The target is a bacterial coenzyme Q-binding protein COQ10 START domain-containing protein.

Target sequence: MTVSSTLCAPDAVTLQQEKSLLQGDVLISMSPTNKGAAVTATMYVPMMRSQTWQQLTDYSKWVHYFPDIVQSQVLEAKHQTKTHLATRRLYQVARKAFMMFSAQVEIYLQVIETLHQNIQFRFERGTFSDFAADLTLEDYGAGTLITYSVKATPLIPVPSFLIEQAIRYDLPGNMKTMRSVMCAA

Starting minibinder: MKKKYSKKEKAEITEEATKFLLAVQDIITEGERIARADGIGAEAFLQILADIRRDASTHVFYFLAELGKQ

The predicted pose of the binder on its target:
């Protein structure tokens, strides 16, 4: 163990957090704006940002990143002019079965890509009142720092505690699975 | 077979789900205290408790999502 200088990329990362990230751990933080359901995961992958981008924008592979996702398909892709922006319409289904019941959610998303930098997922319709997610990629050393923020509003009024716990405790495993799948490609 | 719940019943079920997860958190907290006092098996027991917390939270969330589809 050693005391090291401040990190040279995003300021929010302590020395301890950097060691955890470089080992492949996922850091979870909560939104300070009391949105309740907003959960942010940060993860390092030892891949160049462009390679990481190619893996993340192959949306059919998301069934391998998130075990509960059973279907993930691009329904439309808008022909963008030669800018760094692209738009997709994405359909996903997630399913959970336990004992005597099963549950399924589905979602249609508008996806706005800023090449190699950011993916915005915005709610169109589905088993939610609202949904938003943001995936951000930044160079970090020889690899990429991924920040994934998720906020969901269910169809029925649910205390933010319930939503927050579901995302907070499920997201790290899903992110680690994503890292493993991307790195094995 | 799919009898619908009223808006009031959905609110009651959601309140029950909140109480259920709070009770689960209390159990997890006590289990973590016990695991850390043991020392030798602590890592395995803490991982088991983390899995329980994740499963309870996600299963309740999916159940309430299904309830909202009615």
């Amino acid at each position: 163990m050693t005391v090291s200088s401040t990190l040279c990329a995003p300021d929010a990362v302590t020395l301890q957090q950097e060691k955890s990230l470089l080992q492949g751990d996922v850091l979870i933080s909560m939104s300070p704006t009391n949105k309740g359901a907003a959960v942010t995961a940060t993860m390092y992958v030892p891949m160049m940002r462009s390679q990481t981008w190619q893996q993340l924008t192959d949306y059919s592979k998301w069934v391998h990143y998130f075990p509960d996702i059973v279907q993930s398909q691009v329904l439309e892709a808008k022909h963008q002019t030669k800018t760094h922006l692209a738009t997709r319409r994405l359909y996903q289904v997630a399913r959970k079965a336990f004992m005597m019941f099963s549950a399924q959610v589905e979602i249609y998303l508008q996806v706005i890509e800023t090449l190699h930098q950011n993916i915005q997922f915005r709610f169109e319709r589905g088993t939610f009142s609202d949904f938003a997610a943001d995936l951000t990629l930044e160079d970090y050393g020889a690899g990429t720092l991924i920040t994934y923020s998720v906020k969901a509003t269910p169809l029925i009024p649910v205390p933010s505690f319930l939503i927050e716990q579901a995302i907070r405790y499920d997201l790290p495993g899903n992110m680690k699975t994503m890292r493993s799948v991307m790195c094995a490609a | 077979m799919k009898k619908k719940y009223s808006k009031k019943e959905k609110a009651e079920i959601t309140e029950e789900a909140t109480k259920f997860l709070l009770a689960v958190q209390d159990i997890i907290t006590e289990g973590e205290r016990i695991a850390r006092a043991d020392g030798i098996g602590a890592e395995a027991f803490l991982q088991i408790l983390a899995d329980i917390r994740r499963d309870a939270s996600t299963h309740v969330f999916y159940f309430l999502a299904e309830l909202g589809k009615q």

Every structure and every effect on binding described here is a computed prediction, not a measurement.

The first trial changes the binder's Arg53 to Ala and Thr58 to Phe, both on its second helix. Arg53 lies against the target's Tyr169 and hydrogen-bonds to it, while Thr58 touches the target's Asp170. If these substitutions are applied, binding is predicted to drop sharply. The variant cannot be reliably placed on the target. Losing the hydrogen bond or crowding an acidic residue with a ring could each be responsible, and the starting sequence remains the working design.

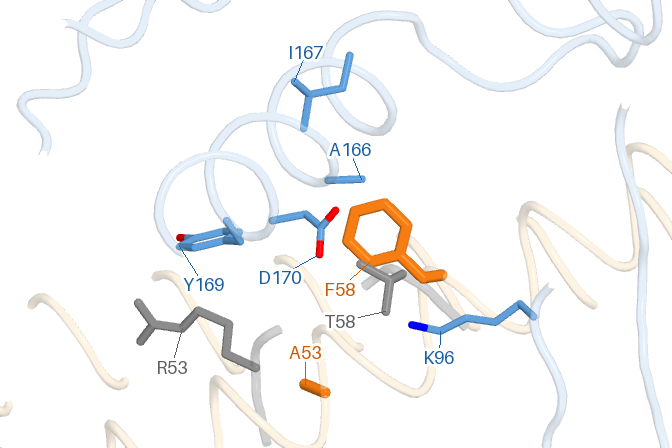
Arg53 to Ala and Thr58 to Phe near the target's Lys96, Tyr169 and Asp170, with old side chains gray, new ones orange and target residues blue. Only one of the repeated predictions is pictured each time, with dashes for its possible hydrogen bonds; only those that persist from model to model count as bonds in the text.

Next come Gln25 to Asp on the first helix and Phe61 to Leu on the second. Gln25 only grazes the target's Gln165, and Phe61 rests against its Phe128 and Ala166. Probably, the pair leaves the modelled binder holding the target more tightly. Asp25 now hydrogen-bonds to Gln165 and touches the target's Phe161, while Leu61 meets its Ile163. The new polar link or a better hydrophobic fit may explain the gain, but their effects cannot be separated. Both substitutions enter the working design.

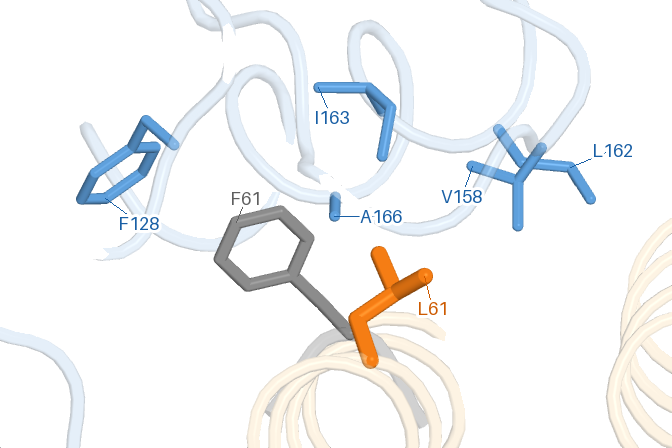
Phe61 to Leu among the target's Phe128, Leu162, Ile163 and Ala166.

Leu21 to Glu changes a first-helix residue that sits against the target's Leu162. For this binder, the substitution is predicted to hinder binding severely. No dependable bound arrangement emerges, likely because a charged group gives up water for little return beside a hydrophobic side chain. Leu21 stays.

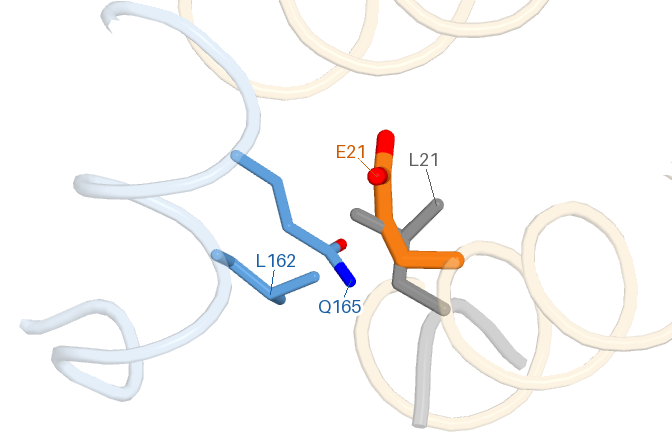
Leu21 to Glu beside the target's Leu162 and Gln165.

A turn earlier on that helix, Thr18 to Leu replaces a residue touching the target's Pro159 and Leu162. The binder with Leu18 is a much weaker predicted hit than the working design, and its place on the target becomes uncertain. Threonine's compact, branched shape may suit this spot in a way that extra hydrophobic surface cannot replace.

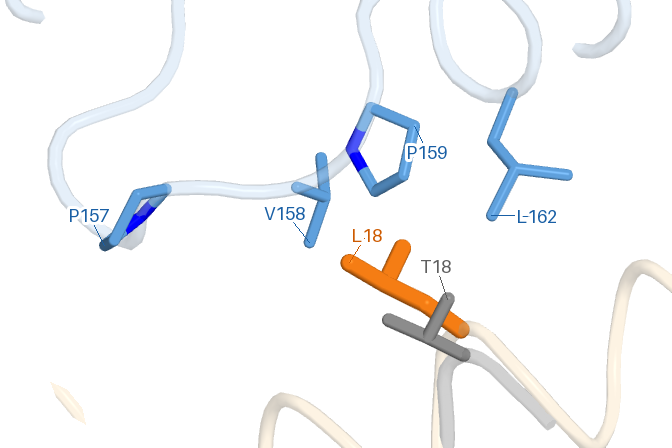
Thr18 to Leu, overlaid on the working design's pose, near the target's Pro159 and Leu162.

Lys69 to Ala trims a side chain at the end of the second helix, where lysine touches the target's Thr127 and hydrogen-bonds to the backbone of its Gln104. If this substitution is made, binding is expected to go down. Ala69 still touches Thr127, but its methyl group cannot form the hydrogen bond, which plausibly accounts for the loss. Lys69 is kept.

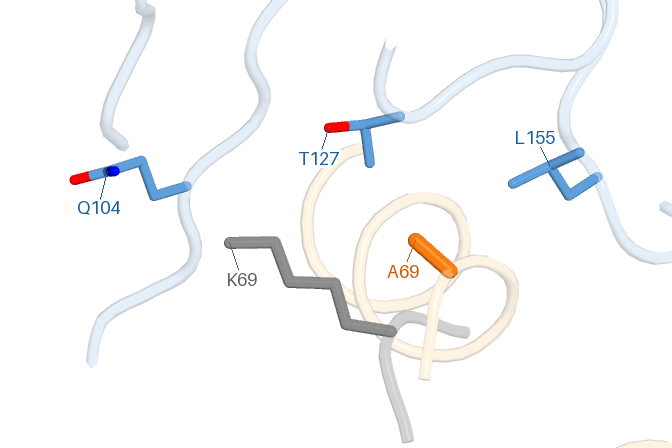
Lys69 to Ala with the target's Gln104, Thr127 and Leu155.

Tyr62 to Glu alters a second-helix residue that lies across the target's Ala94, Arg95, Lys96 and Ala103 and hydrogen-bonds to its Asp68. The prediction is that glutamate leaves the binder gripping far less tightly. There is no trustworthy complex to inspect, but the substitution probably strips away useful nonpolar surface while bringing a negative charge close to Asp68.

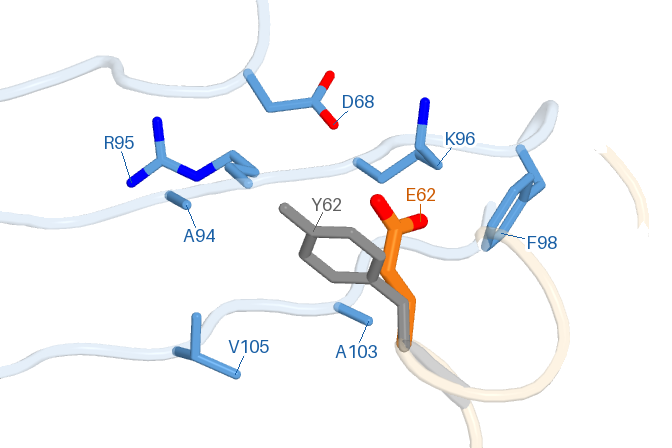
Tyr62 to Glu, overlaid on the working design's pose, among the target's Asp68, Ala94, Lys96 and Ala103.

Gln47 to Lys adds a positive charge on the second helix, at a position with no lasting target contact. For this binder, the change is computed to be binding-neutral. Lysine finds no steady partner either, which likely explains the indifference, and the working design keeps Gln47.

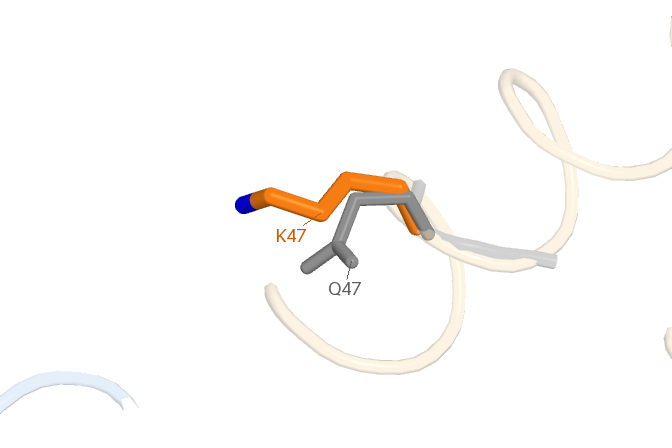
Gln47 to Lys, with no target residue near enough to draw.

His59 to Phe swaps rings at a second-helix position that touches the target's Phe98. The binder with Phe59 comes out as a stronger predicted hit than the working design. The new ring keeps Phe98 and also reaches the target's Phe101, Ser102 and Ala103, while the binder's Phe20 and Asp55 pick up the target's Phe98 and Lys96, respectively. A nonpolar ring seems to match this aromatic patch better than polar histidine does. Phe59 is carried forward.

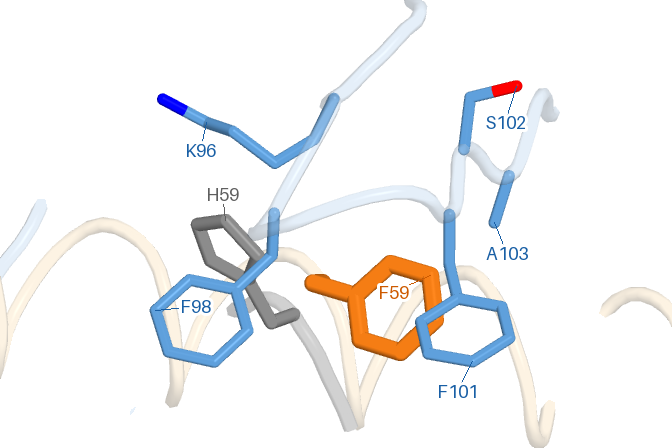
His59 to Phe beside the target's Phe98, Phe101, Ser102 and Ala103.

Ser6 to Thr falls in a loop near the binder's N-terminus, where serine has no regular contact with the target. If it is applied, predicted binding stays flat. Threonine also remains out of contact, so its extra methyl group presumably has nothing to offer, and Ser6 stays.

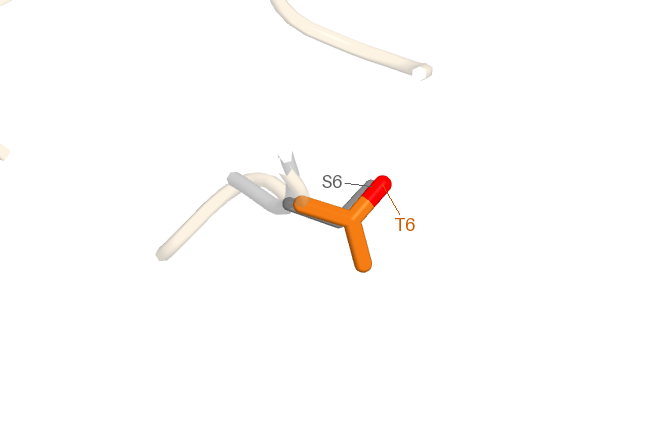
Ser6 to Thr, with no target residue close enough to show.

Ser57 to Tyr puts a large side chain on the second helix, where serine touches the target's Ala166. Probably, this leaves the modelled binder bound more tightly. Tyr57 stretches along a target helix, covering Gln165, Ala166 and Tyr169, and the binder's Arg53 regains a hydrogen bond to Tyr169. The ring likely fills space that serine left open. It joins the working design.

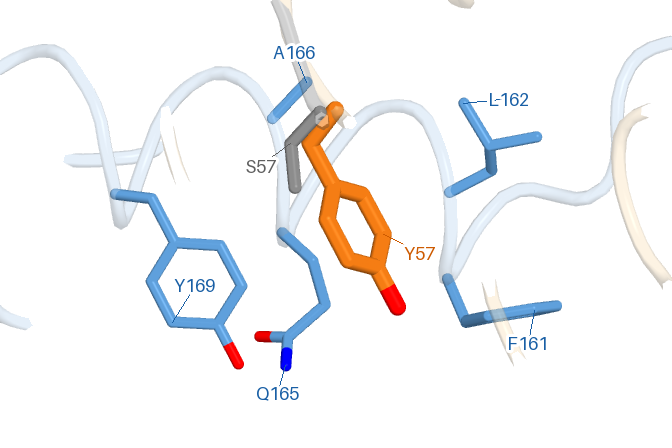
Ser57 to Tyr alongside the target's Gln165, Ala166 and Tyr169.

Tyr62 to Asn replaces a ring that now contacts the target's Ala94, Arg95, Lys96, Ala103 and Val105. For this binder, asparagine is expected to hinder binding greatly, and the variant finds no convincing seat on the target. Since asparagine is uncharged, repulsion is unlikely to be the whole story for glutamate earlier. Both results suggest that this position needs hydrophobic bulk.

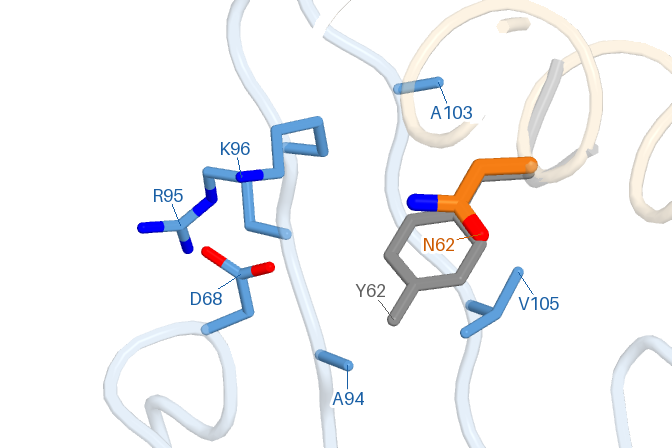
Tyr62 to Asn, overlaid on the working design's pose, near the target's Ala94, Lys96, Ala103 and Val105.

Phe59 to Tyr adds a hydroxyl to the binder ring that meets the target's Phe98, Phe101, Ser102 and Ala103. The binder with Tyr59 is a far weaker computed hit than the working design. Its bound position is unresolved, so the cause is a guess: the hydroxyl may lack room, or be buried without a hydrogen-bond partner.

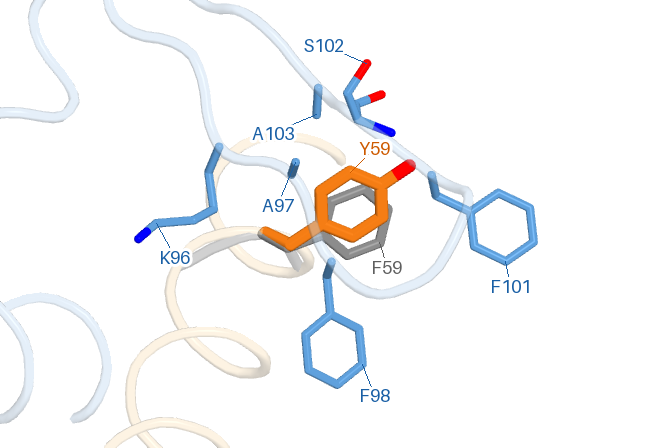
Phe59 to Tyr, overlaid on the working design's pose, by the target's Phe98, Phe101, Ser102 and Ala103.

Leu22 to Ile moves the branch point of a first-helix side chain that leans on the target's Phe161. If this change is made, binding is predicted to hold about level. Ile22 has no steady target contact, and the binder's Arg53 loses its hydrogen bond to the target's Tyr169, so neither interaction appears essential. Leu22 is retained.

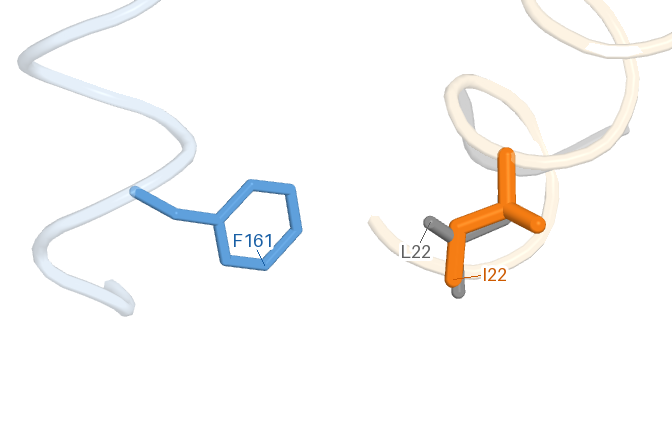
Leu22 to Ile next to the target's Phe161.

Phe59 to Ser and Phe63 to Arg arrive together on the second helix. Phe59 occupies the target's patch around Phe98 and Phe101, while Phe63 just brushes its Ala103. In the prediction, the pair leaves the binder attached much less tightly, with no well-defined complex. Removing the ring at 59 is a plausible cause, though the new arginine could contribute too.

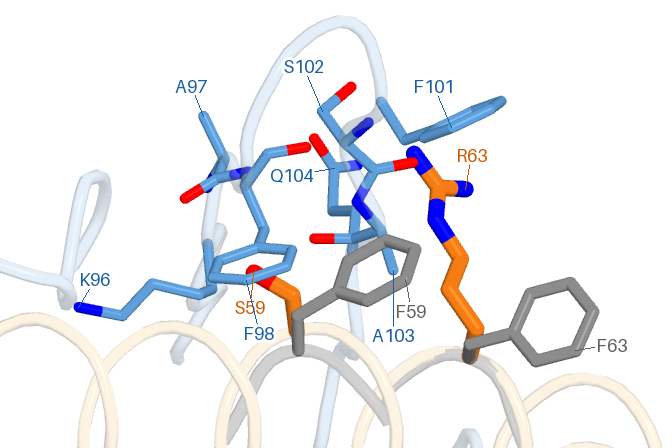
Phe59 to Ser and Phe63 to Arg, overlaid on the working design's pose, near the target's Phe98, Phe101 and Ala103.

Thr18 to Trp returns to the first helix, where threonine now touches the target's Phe161. For this binder, tryptophan hinders predicted binding. It reaches the target's Phe161 and Leu162, but the binder's Leu22 and Val60 lose their respective contacts with those residues, and Arg53 loses its hydrogen bond. The ring may gain its place at its neighbors' expense. Size alone cannot explain this position, since the smaller leucine cost more in an earlier working design.

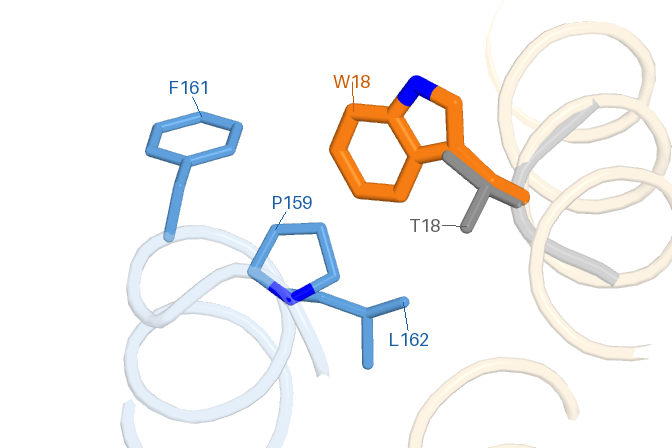
Thr18 to Trp beside the target's Pro159, Phe161 and Leu162.

Another trial combines Ile52 to Gln and Gly68 to Ile on the second helix. Ile52 makes only glancing contact with the target's Phe98, as Gly68 does with its Leu155 and Ile156. The binder with both is predicted to be a much weaker hit than the working design, and cannot be placed with any certainty. Such light contacts do not explain the drop, although isoleucine might crowd the target's loop or glutamine might unsettle the binder's fold.

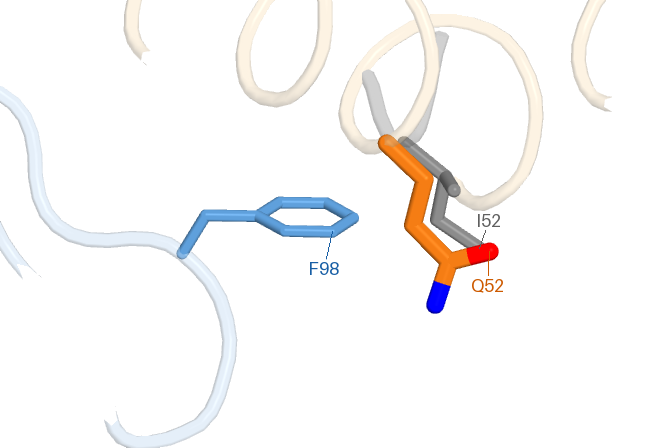
Ile52 to Gln, overlaid on the working design's pose, near the target's Phe98.

Tyr62 to Leu puts an aliphatic side chain where the binder's ring spans the target's Ala94, Arg95, Lys96, Ala103 and Val105. If it is applied, binding is expected to stay roughly flat. Leu62 holds on to Ala94, Arg95 and Val105, apparently enough hydrophobic contact to do without a ring. The working design keeps tyrosine.

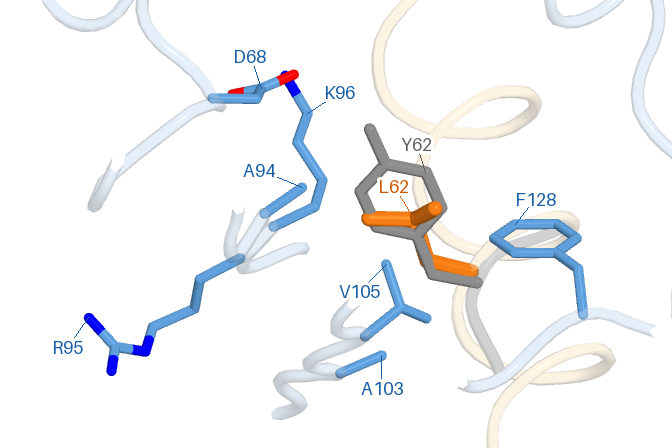
Tyr62 to Leu among the target's Ala94, Arg95, Val105 and Phe128.

Tyr62 to Phe removes only the hydroxyl from the ring lying on those same target strands. Probably, this leaves the modelled binder holding on just as tightly. Phe62 reproduces tyrosine's contacts, suggesting that the hydroxyl adds little, and the working design is unchanged.

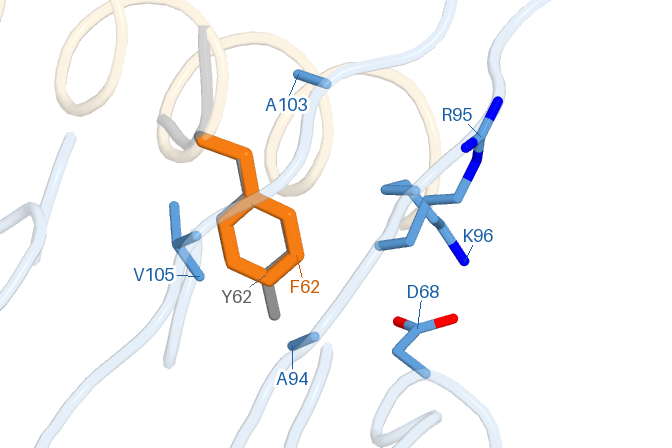
Tyr62 to Phe with the target's Asp68, Ala94, Arg95, Lys96, Ala103 and Val105.

The best design overall carries Gln25 to Asp, Ser57 to Tyr, His59 to Phe and Phe61 to Leu. Its interface is confidently modelled, and it is predicted to bind far better than the start.

Final sequence: MKKKYSKKEKAEITEEATKFLLAVDDIITEGERIARADGIGAEAFLQILADIRRDAYTFVLYFLAELGKQ

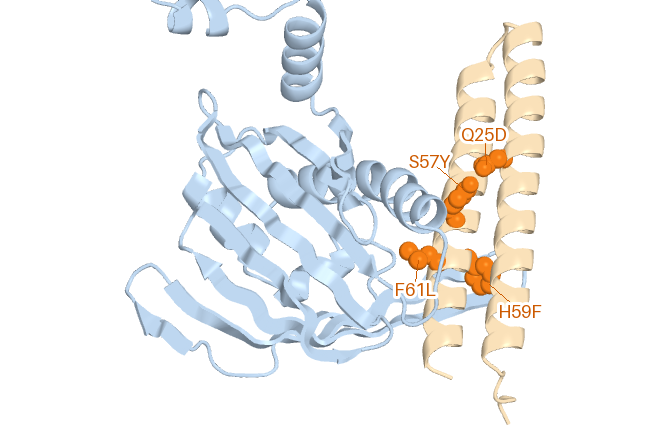
The final complex, with the target pale blue, the binder pale orange and the side chains that differ from the start as orange spheres.

For this target, the predictions favor a largely hydrophobic face centered on the binder's second helix. Position 59 does best with phenylalanine against the target's Phe98 and Phe101, and position 57 gains from a tyrosine along its Gln165, Ala166 and Tyr169. Position 62 needs a sizable hydrophobic side chain over the target's Ala94 and Val105, with Tyr, Phe and Leu serving about equally. Around this core, the binder does well with Leu21 against the target's Leu162, threonine at 18, and a lysine at 69 that can reach the target's backbone. Asp25 and Leu61 are favored as a pair.

The predictions argue against Glu or Asn at binder position 62, Glu at 21, Tyr at 59 and Leu or Trp at 18. They also disfavor the pairs Ala53 with Phe58, Ser59 with Arg63, and Gln52 with Ile68, without singling out either member. The substitutions tried at positions 6, 22 and 47, at the rim of the interface or away from it, make little predicted difference.